# Side-chain changes in a nanobody designed against a Prevotella leucine-rich repeat protein

The starting design was a 122-residue nanobody modelled against loops of a leucine-rich repeat protein from Prevotella.

Target sequence, possibly a single domain: MFRGGSFESLKELGMFGAVELSKEAFKNTTVKESIVIPEGCTDVATGAFDNATVRTIELPSTVSFLSGTCFHEARIDNLIFHGTQPPRIFGYWEFFGAKIKHIYVPDKSVDSYRSANLSPWLEYEPLSKYHS

Starting nanobody: QVQLVETGGGLVQAGGSLRLSCAASGNIFPRLYVGWYRQAPGKQRELVAAINPRGRTEYADSVQGRFTISRDNAKNAVYLQMNSLTPEDTAVYFCNAERFSRSSPRDYEDYWGQGTQVTVSS

Numbering is sequential along each chain and follows no antibody scheme. The binder sat on a largely aromatic surface. Tyr33 of CDR1 lay against target Thr69, His72 and Trp93, and framework Leu47 against target Tyr92. In CDR2, Ala50 covered target Tyr92, Trp93 and Phe96, Asn52 hydrogen-bonded to target His72 and Glu73, Arg54 formed a salt bridge with that glutamate, and Glu58 hydrogen-bonded to target Tyr92 and Gly97. In CDR3, Phe100 nestled among target Thr46, Gly68, Thr69 and Trp93, while Arg106 paired with target Asp43.

All structures and effects described here are model predictions, untested by experiment. Each mutant was made from, and compared with, the current lead, initially the starting design.

## Thr57Met and Glu98Trp

Scoring methionine in place of Thr57 with tryptophan in place of Glu98 suggested poorer binding. Thr57 had grazed target Phe96, and Glu98 had rested against target Trp93. The mutant could not be placed reliably, leaving its contacts unknown, and it was dropped.

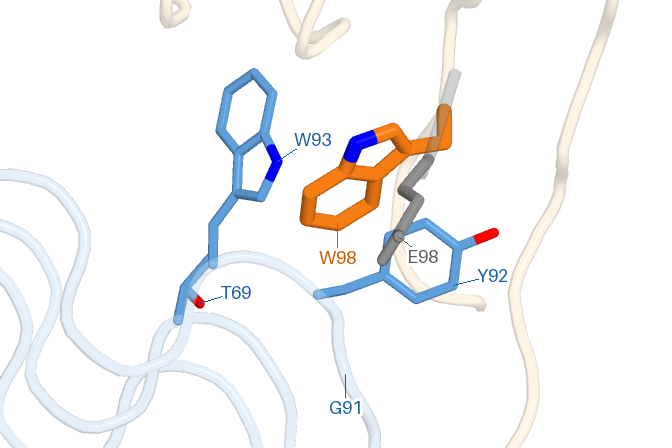
Tryptophan (orange) in place of Glu98 (gray), with target Thr69, Tyr92 and Trp93 (blue). Here and below, any dashes link polar atoms that lie close in one sampled model; the text counts only contacts that most of the models share.

## Asn52Ala and Phe100Tyr

Alanine in place of Asn52 with tyrosine in place of Phe100 was predicted to weaken binding. No dependable pose emerged, but alanine could not have retained the side-chain hydrogen bonds to target His72 and Glu73, and tyrosine's hydroxyl may have fitted poorly near target Trp93. Neither change was kept.

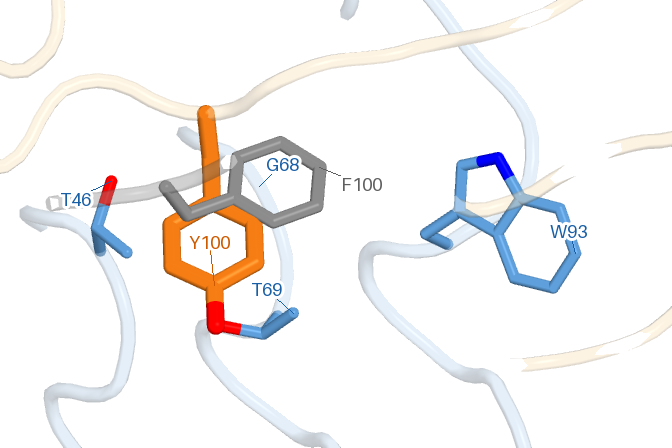
Tyrosine in place of Phe100, with target Thr46, Gly68, Thr69 and Trp93.

## Tyr33Gln

The sequence containing glutamine in place of Tyr33 was predicted to bind far more loosely and was discarded. Its position on the target was uncertain. A flexible amide probably could not replace the broad ring that had lain against target Thr69, His72 and Trp93.

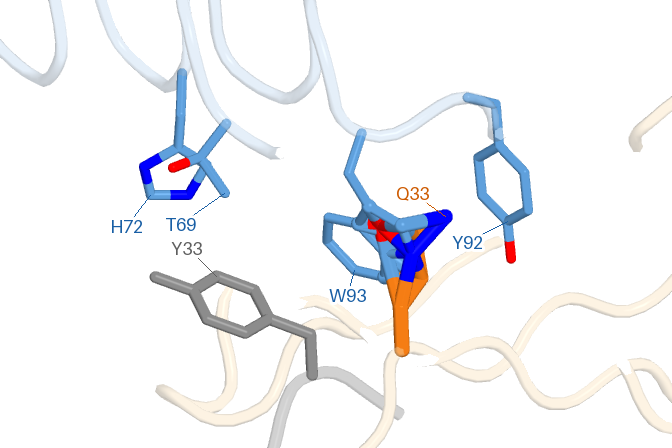
Glutamine in place of Tyr33, with target Thr69, His72, Tyr92 and Trp93.

## Tyr108Arg

Scoring arginine in place of Tyr108 suggested better binding. Both residues leaned on target Phe90, consistent with arginine's ability to lie against aromatic rings, so the contacts did not explain the gain. This mutant became the current lead.

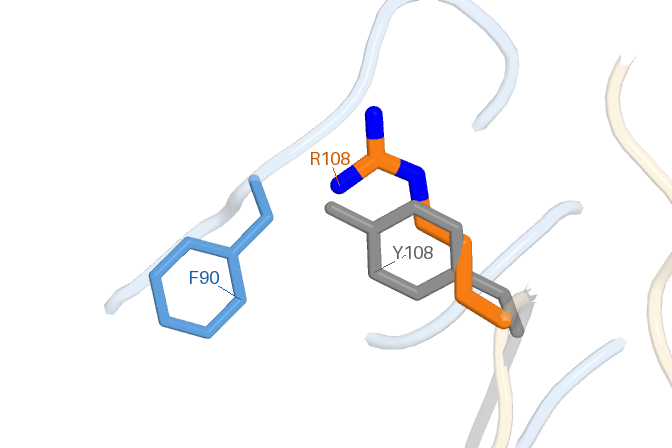
Arginine in place of Tyr108, with target Phe90.

## Ala50Thr, Arg54Thr, Arg56Val and Pro105Gly

Threonine in place of both Ala50 and Arg54, valine in place of Arg56 and glycine in place of Pro105 were predicted to weaken binding greatly. The mutant lacked a credible pose and was dropped. Possible causes included crowding of target Tyr92 and Trp93 by Thr50, loss of the salt bridge to target Glu73, and a floppier CDR3.

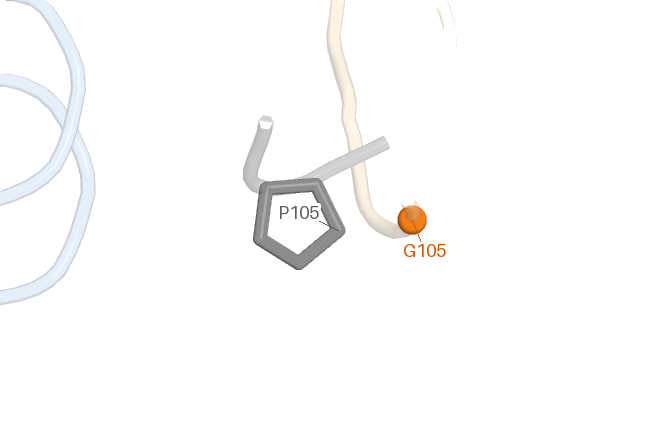
Glycine in place of Pro105, overlaid on the current lead's pose, with no target residue near enough to draw.

## Ser101Pro and Arg106Lys

The sequence containing proline in place of Ser101 and lysine in place of Arg106 was expected to bind much more loosely. It could not be positioned with confidence and was set aside. Lysine preserved the charge but perhaps not arginine's fit against target Asp43 and Phe65, while proline may have distorted the loop.

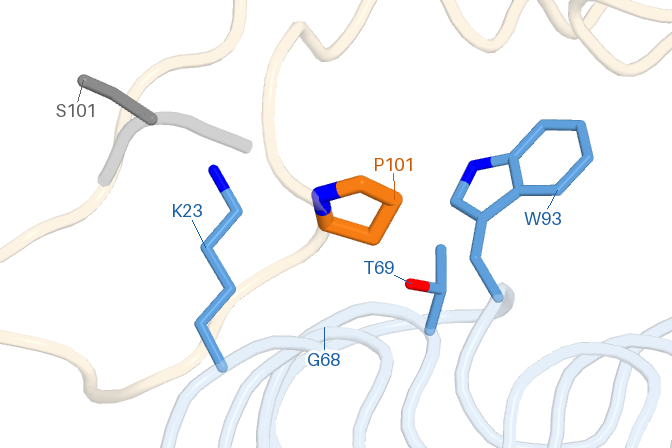
Proline in place of Ser101, overlaid on the current lead's pose, with target Lys23, Gly68, Thr69 and Trp93.

## Phe100Gly and Ser101Arg

Scoring glycine in place of Phe100 with arginine in place of Ser101 suggested far poorer binding. Glycine removed the ring that had met target Trp93, and arginine may have been repelled by target Lys23, although no reliable pose was available to check. The current lead stood.

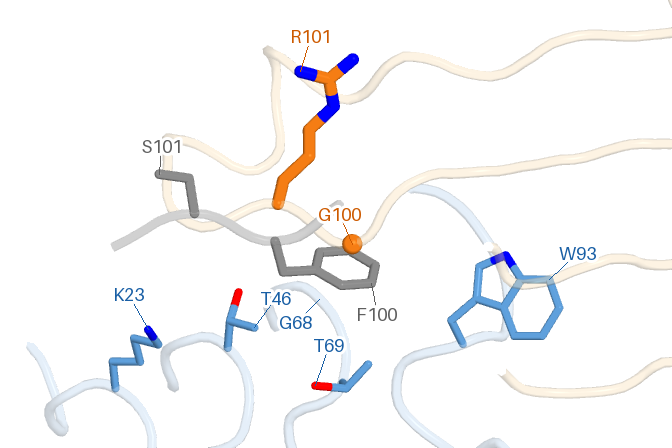
Glycine and arginine in place of Phe100 and Ser101, with target Lys23, Thr46 and Trp93.

## Phe100Tyr and Arg102Phe

Tyrosine in place of Phe100 with phenylalanine in place of Arg102 was predicted to weaken binding sharply. The mutant's placement was unresolved, and it was discarded. Arg102 had only brushed target Lys23, and tyrosine at 100 had now featured in two losses, which cast suspicion on the hydroxyl without isolating it.

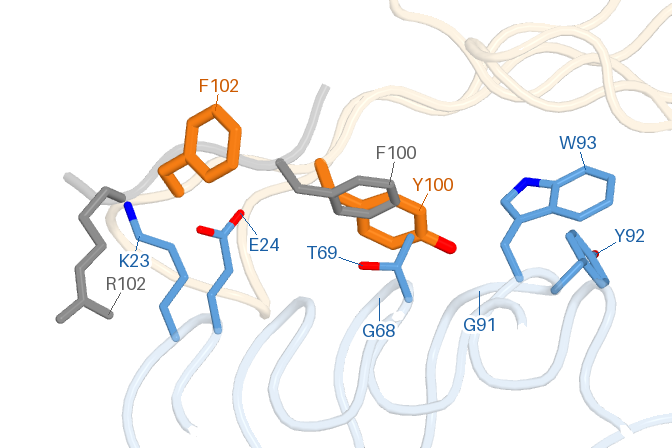
Tyrosine and phenylalanine in place of Phe100 and Arg102, with target Lys23, Glu24, Thr69 and Trp93.

## Pro30Ser, Val34Ile, Arg56Asn and Arg102Thr

The sequence containing serine in place of Pro30, isoleucine in place of Val34, asparagine in place of Arg56 and threonine in place of Arg102 was predicted to bind more tightly. In CDR2, Asn56 stayed against target Phe96, gained a hydrogen bond to target Glu73 and removed a positive charge near target Lys99. This plausibly helped, though it was not tested alone. Before and after, position 30 made no lasting contact, while 34 and 102 only skimmed the target. All four changes were carried forward.

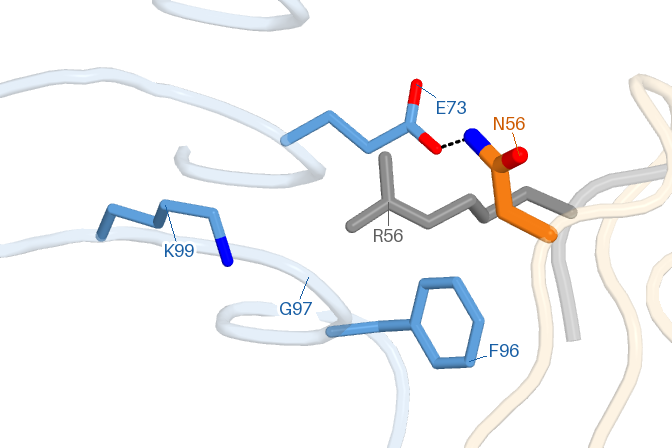
Asparagine in place of Arg56, with target Glu73, Phe96, Gly97 and Lys99.

## Ile51Val, Arg54Asn, Thr102Tyr and Arg106Tyr

Scoring valine in place of Ile51, asparagine in place of Arg54 and tyrosine in place of both Thr102 and Arg106 suggested much poorer binding. No convincing pose was found. Ile51 and Thr102 had been marginal contacts, so removing the positive partners of target Glu73 and Asp43 seemed the likelier cause. The current lead remained.

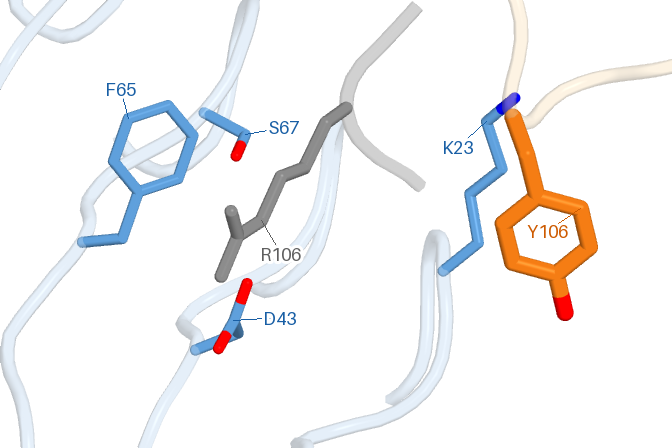
Tyrosine in place of Arg106, overlaid on the current lead's pose, with target Lys23, Asp43, Phe65 and Ser67.

## Glu58Val and Pro105His

Valine in place of Glu58 with histidine in place of Pro105 was predicted to weaken binding severely. The mutant had no trustworthy pose and was dropped. Valine lacked the carboxylate for hydrogen bonding to target Tyr92 and Gly97, and histidine may have disturbed a backbone that had bonded to target Thr46.

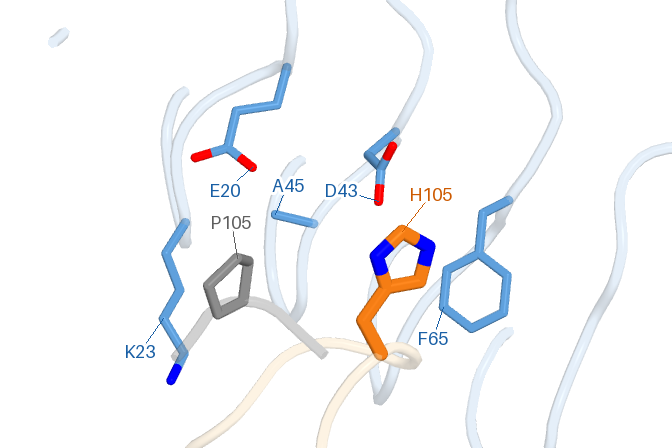
Histidine in place of Pro105, overlaid on the current lead's pose, with target Glu20, Lys23 and Ala45.

## Ser101Asp and Ser103Asp

The sequence containing aspartate in place of both Ser101 and Ser103 was predicted to bind more tightly. Like the serines, these CDR3 aspartates hardly touched target Lys23, but the backbone of binder Phe100 regained a hydrogen bond to it, seen in an earlier lead. Negative charge may have helped settle the loop beside the lysine. This mutant became the current lead.

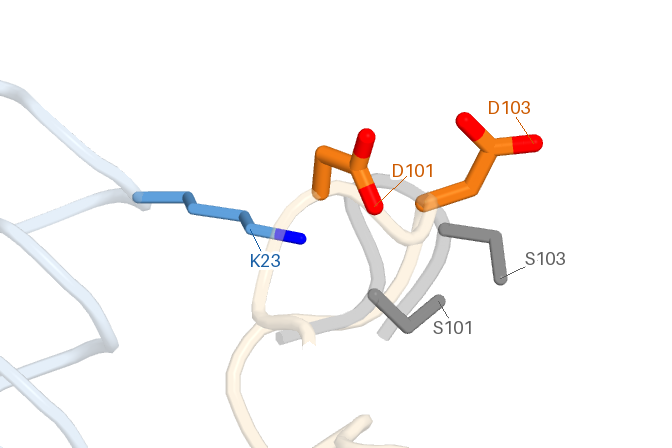
Aspartates in place of Ser101 and Ser103, with target Lys23.

## Asn56Arg, Phe100Met, Thr102Leu and Pro105Leu

Scoring arginine in place of Asn56, methionine in place of Phe100 and leucine in place of both Thr102 and Pro105 suggested far poorer binding. Arg56 gave up the hydrogen bond to target Glu73 and again approached the like charge of target Lys99. Met100 still met target Trp93 but lost target Lys23 and Thr46. The Leu105 backbone bonded to target Ser67 instead of Thr46, whereas Leu102 preserved a backbone bond to target Lys23. The losses may have added up, and no change was kept.

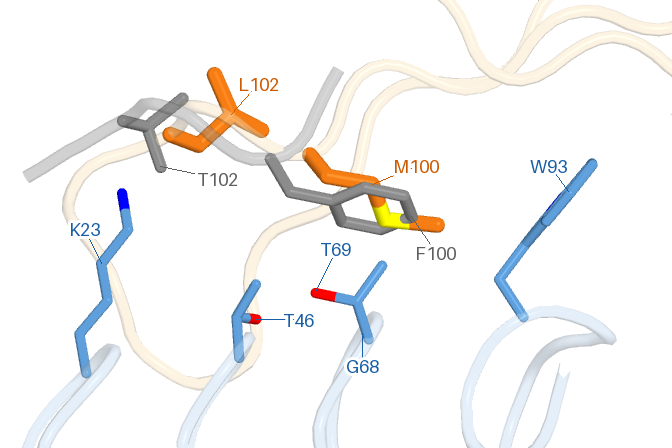
Methionine and leucine in place of Phe100 and Thr102, with target Lys23, Thr46 and Trp93.

## Ser104Ile and Asp107Tyr

Isoleucine in place of Ser104 with tyrosine in place of Asp107 was predicted to leave binding about the same. Both CDR3 positions went from glancing contact to none that persisted. Binder Asp103 gained a salt bridge with target Lys23, perhaps offsetting the loss of binder Pro105's hydrogen bonds to target Thr46. The current lead was retained.

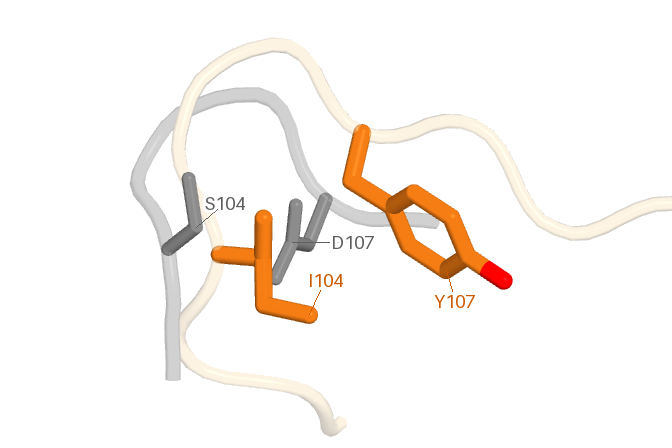
Isoleucine and tyrosine in place of Ser104 and Asp107, with no target residue near enough to draw.

## Tyr33Ser, Thr57Ser, Phe100Trp and Arg106Ile

The sequence containing serine in place of both Tyr33 and Thr57, tryptophan in place of Phe100 and isoleucine in place of Arg106 was expected to bind far more loosely. It could not be placed reliably and was discarded. Of the binder rings against target Trp93, one was removed and another enlarged, and target Asp43 lost its partner; any of these could have contributed.

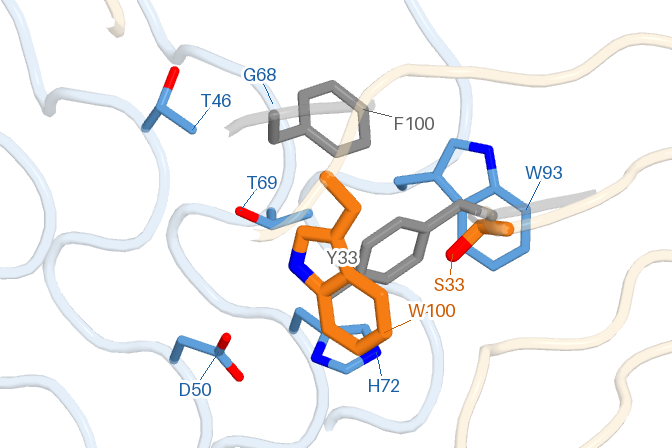
Tryptophan and serine in place of Phe100 and Tyr33, overlaid on the current lead's pose, with target Thr69, His72 and Trp93.

## Glu58Phe and Arg106Ile

Scoring phenylalanine in place of Glu58 with isoleucine in place of Arg106 suggested much poorer binding. Phe58 lay against target Phe96 and Trp121 but forfeited the hydrogen bonds to target Tyr92 and Gly97. Ile106 held neither target Asp43 nor Phe65. New packing, including binder Tyr37 against target Tyr92, apparently could not compensate, and the current lead stood.

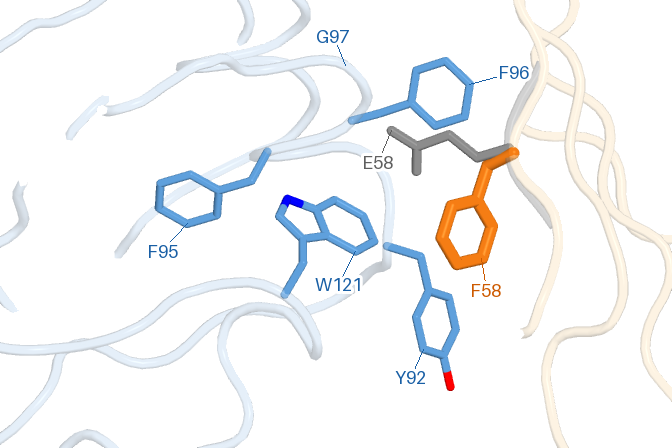
Phenylalanine in place of Glu58, with target Tyr92, Phe96, Gly97 and Trp121.

## Glu58Val and Arg108Val

Valine in place of both Glu58 and Arg108 was predicted to weaken binding greatly. The mutant yielded no dependable pose and was dropped. Arg108 by then only grazed target Phe90, so losing the glutamate's hydrogen bonds seemed the likelier cause, although arginine's earlier benefit may also have been lost.

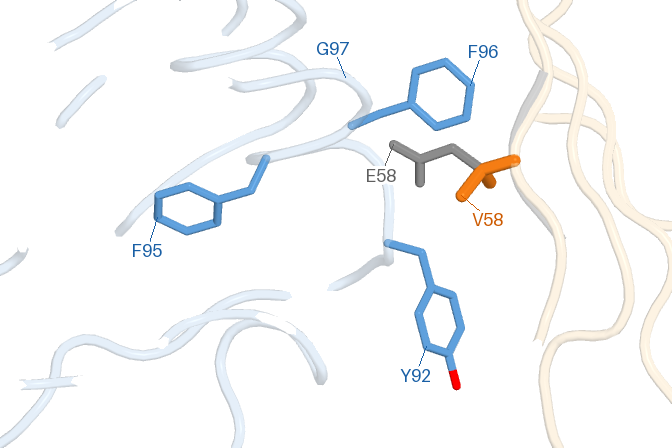
Valine in place of Glu58, with target Tyr92, Phe95, Phe96 and Gly97.

## The final design

The best design carried Ser30, Ile34, Asn56, Asp101, Thr102, Asp103 and Arg108. It was predicted to bind far better than the starting design, with moderate confidence in the modelled interface.

Final nanobody: QVQLVETGGGLVQAGGSLRLSCAASGNIFSRLYIGWYRQAPGKQRELVAAINPRGNTEYADSVQGRFTISRDNAKNAVYLQMNSLTPEDTAVYFCNAERFDTDSPRDREDYWGQGTQVTVSS

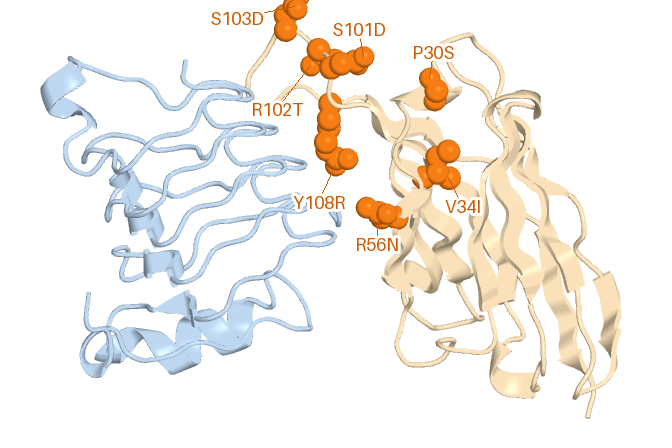
The final complex, with the target pale blue, the binder pale orange and side chains that differ from the start as orange spheres.

The predictions favored an aromatic core, with binder Tyr33 and Phe100 against target Thr69 and Trp93 and a small Ala50 nearby. Around it they favored specific polar partners: Asn52, Arg54 and Asn56 for target Glu73, Glu58 for target Tyr92 and the Gly97 backbone, and Arg106 for target Asp43. They also favored Pro105, whose backbone bonded to target Thr46, arginine over tyrosine at 108, and acidic CDR3 residues near target Lys23.

They disfavored removing or resizing the core rings, exchanging charged partners for hydrophobic residues, and probably placing positive charge near target Lys23 or Lys99. Only binder positions 33 and 108 were changed alone, so the other preferences remained inferences from combined changes.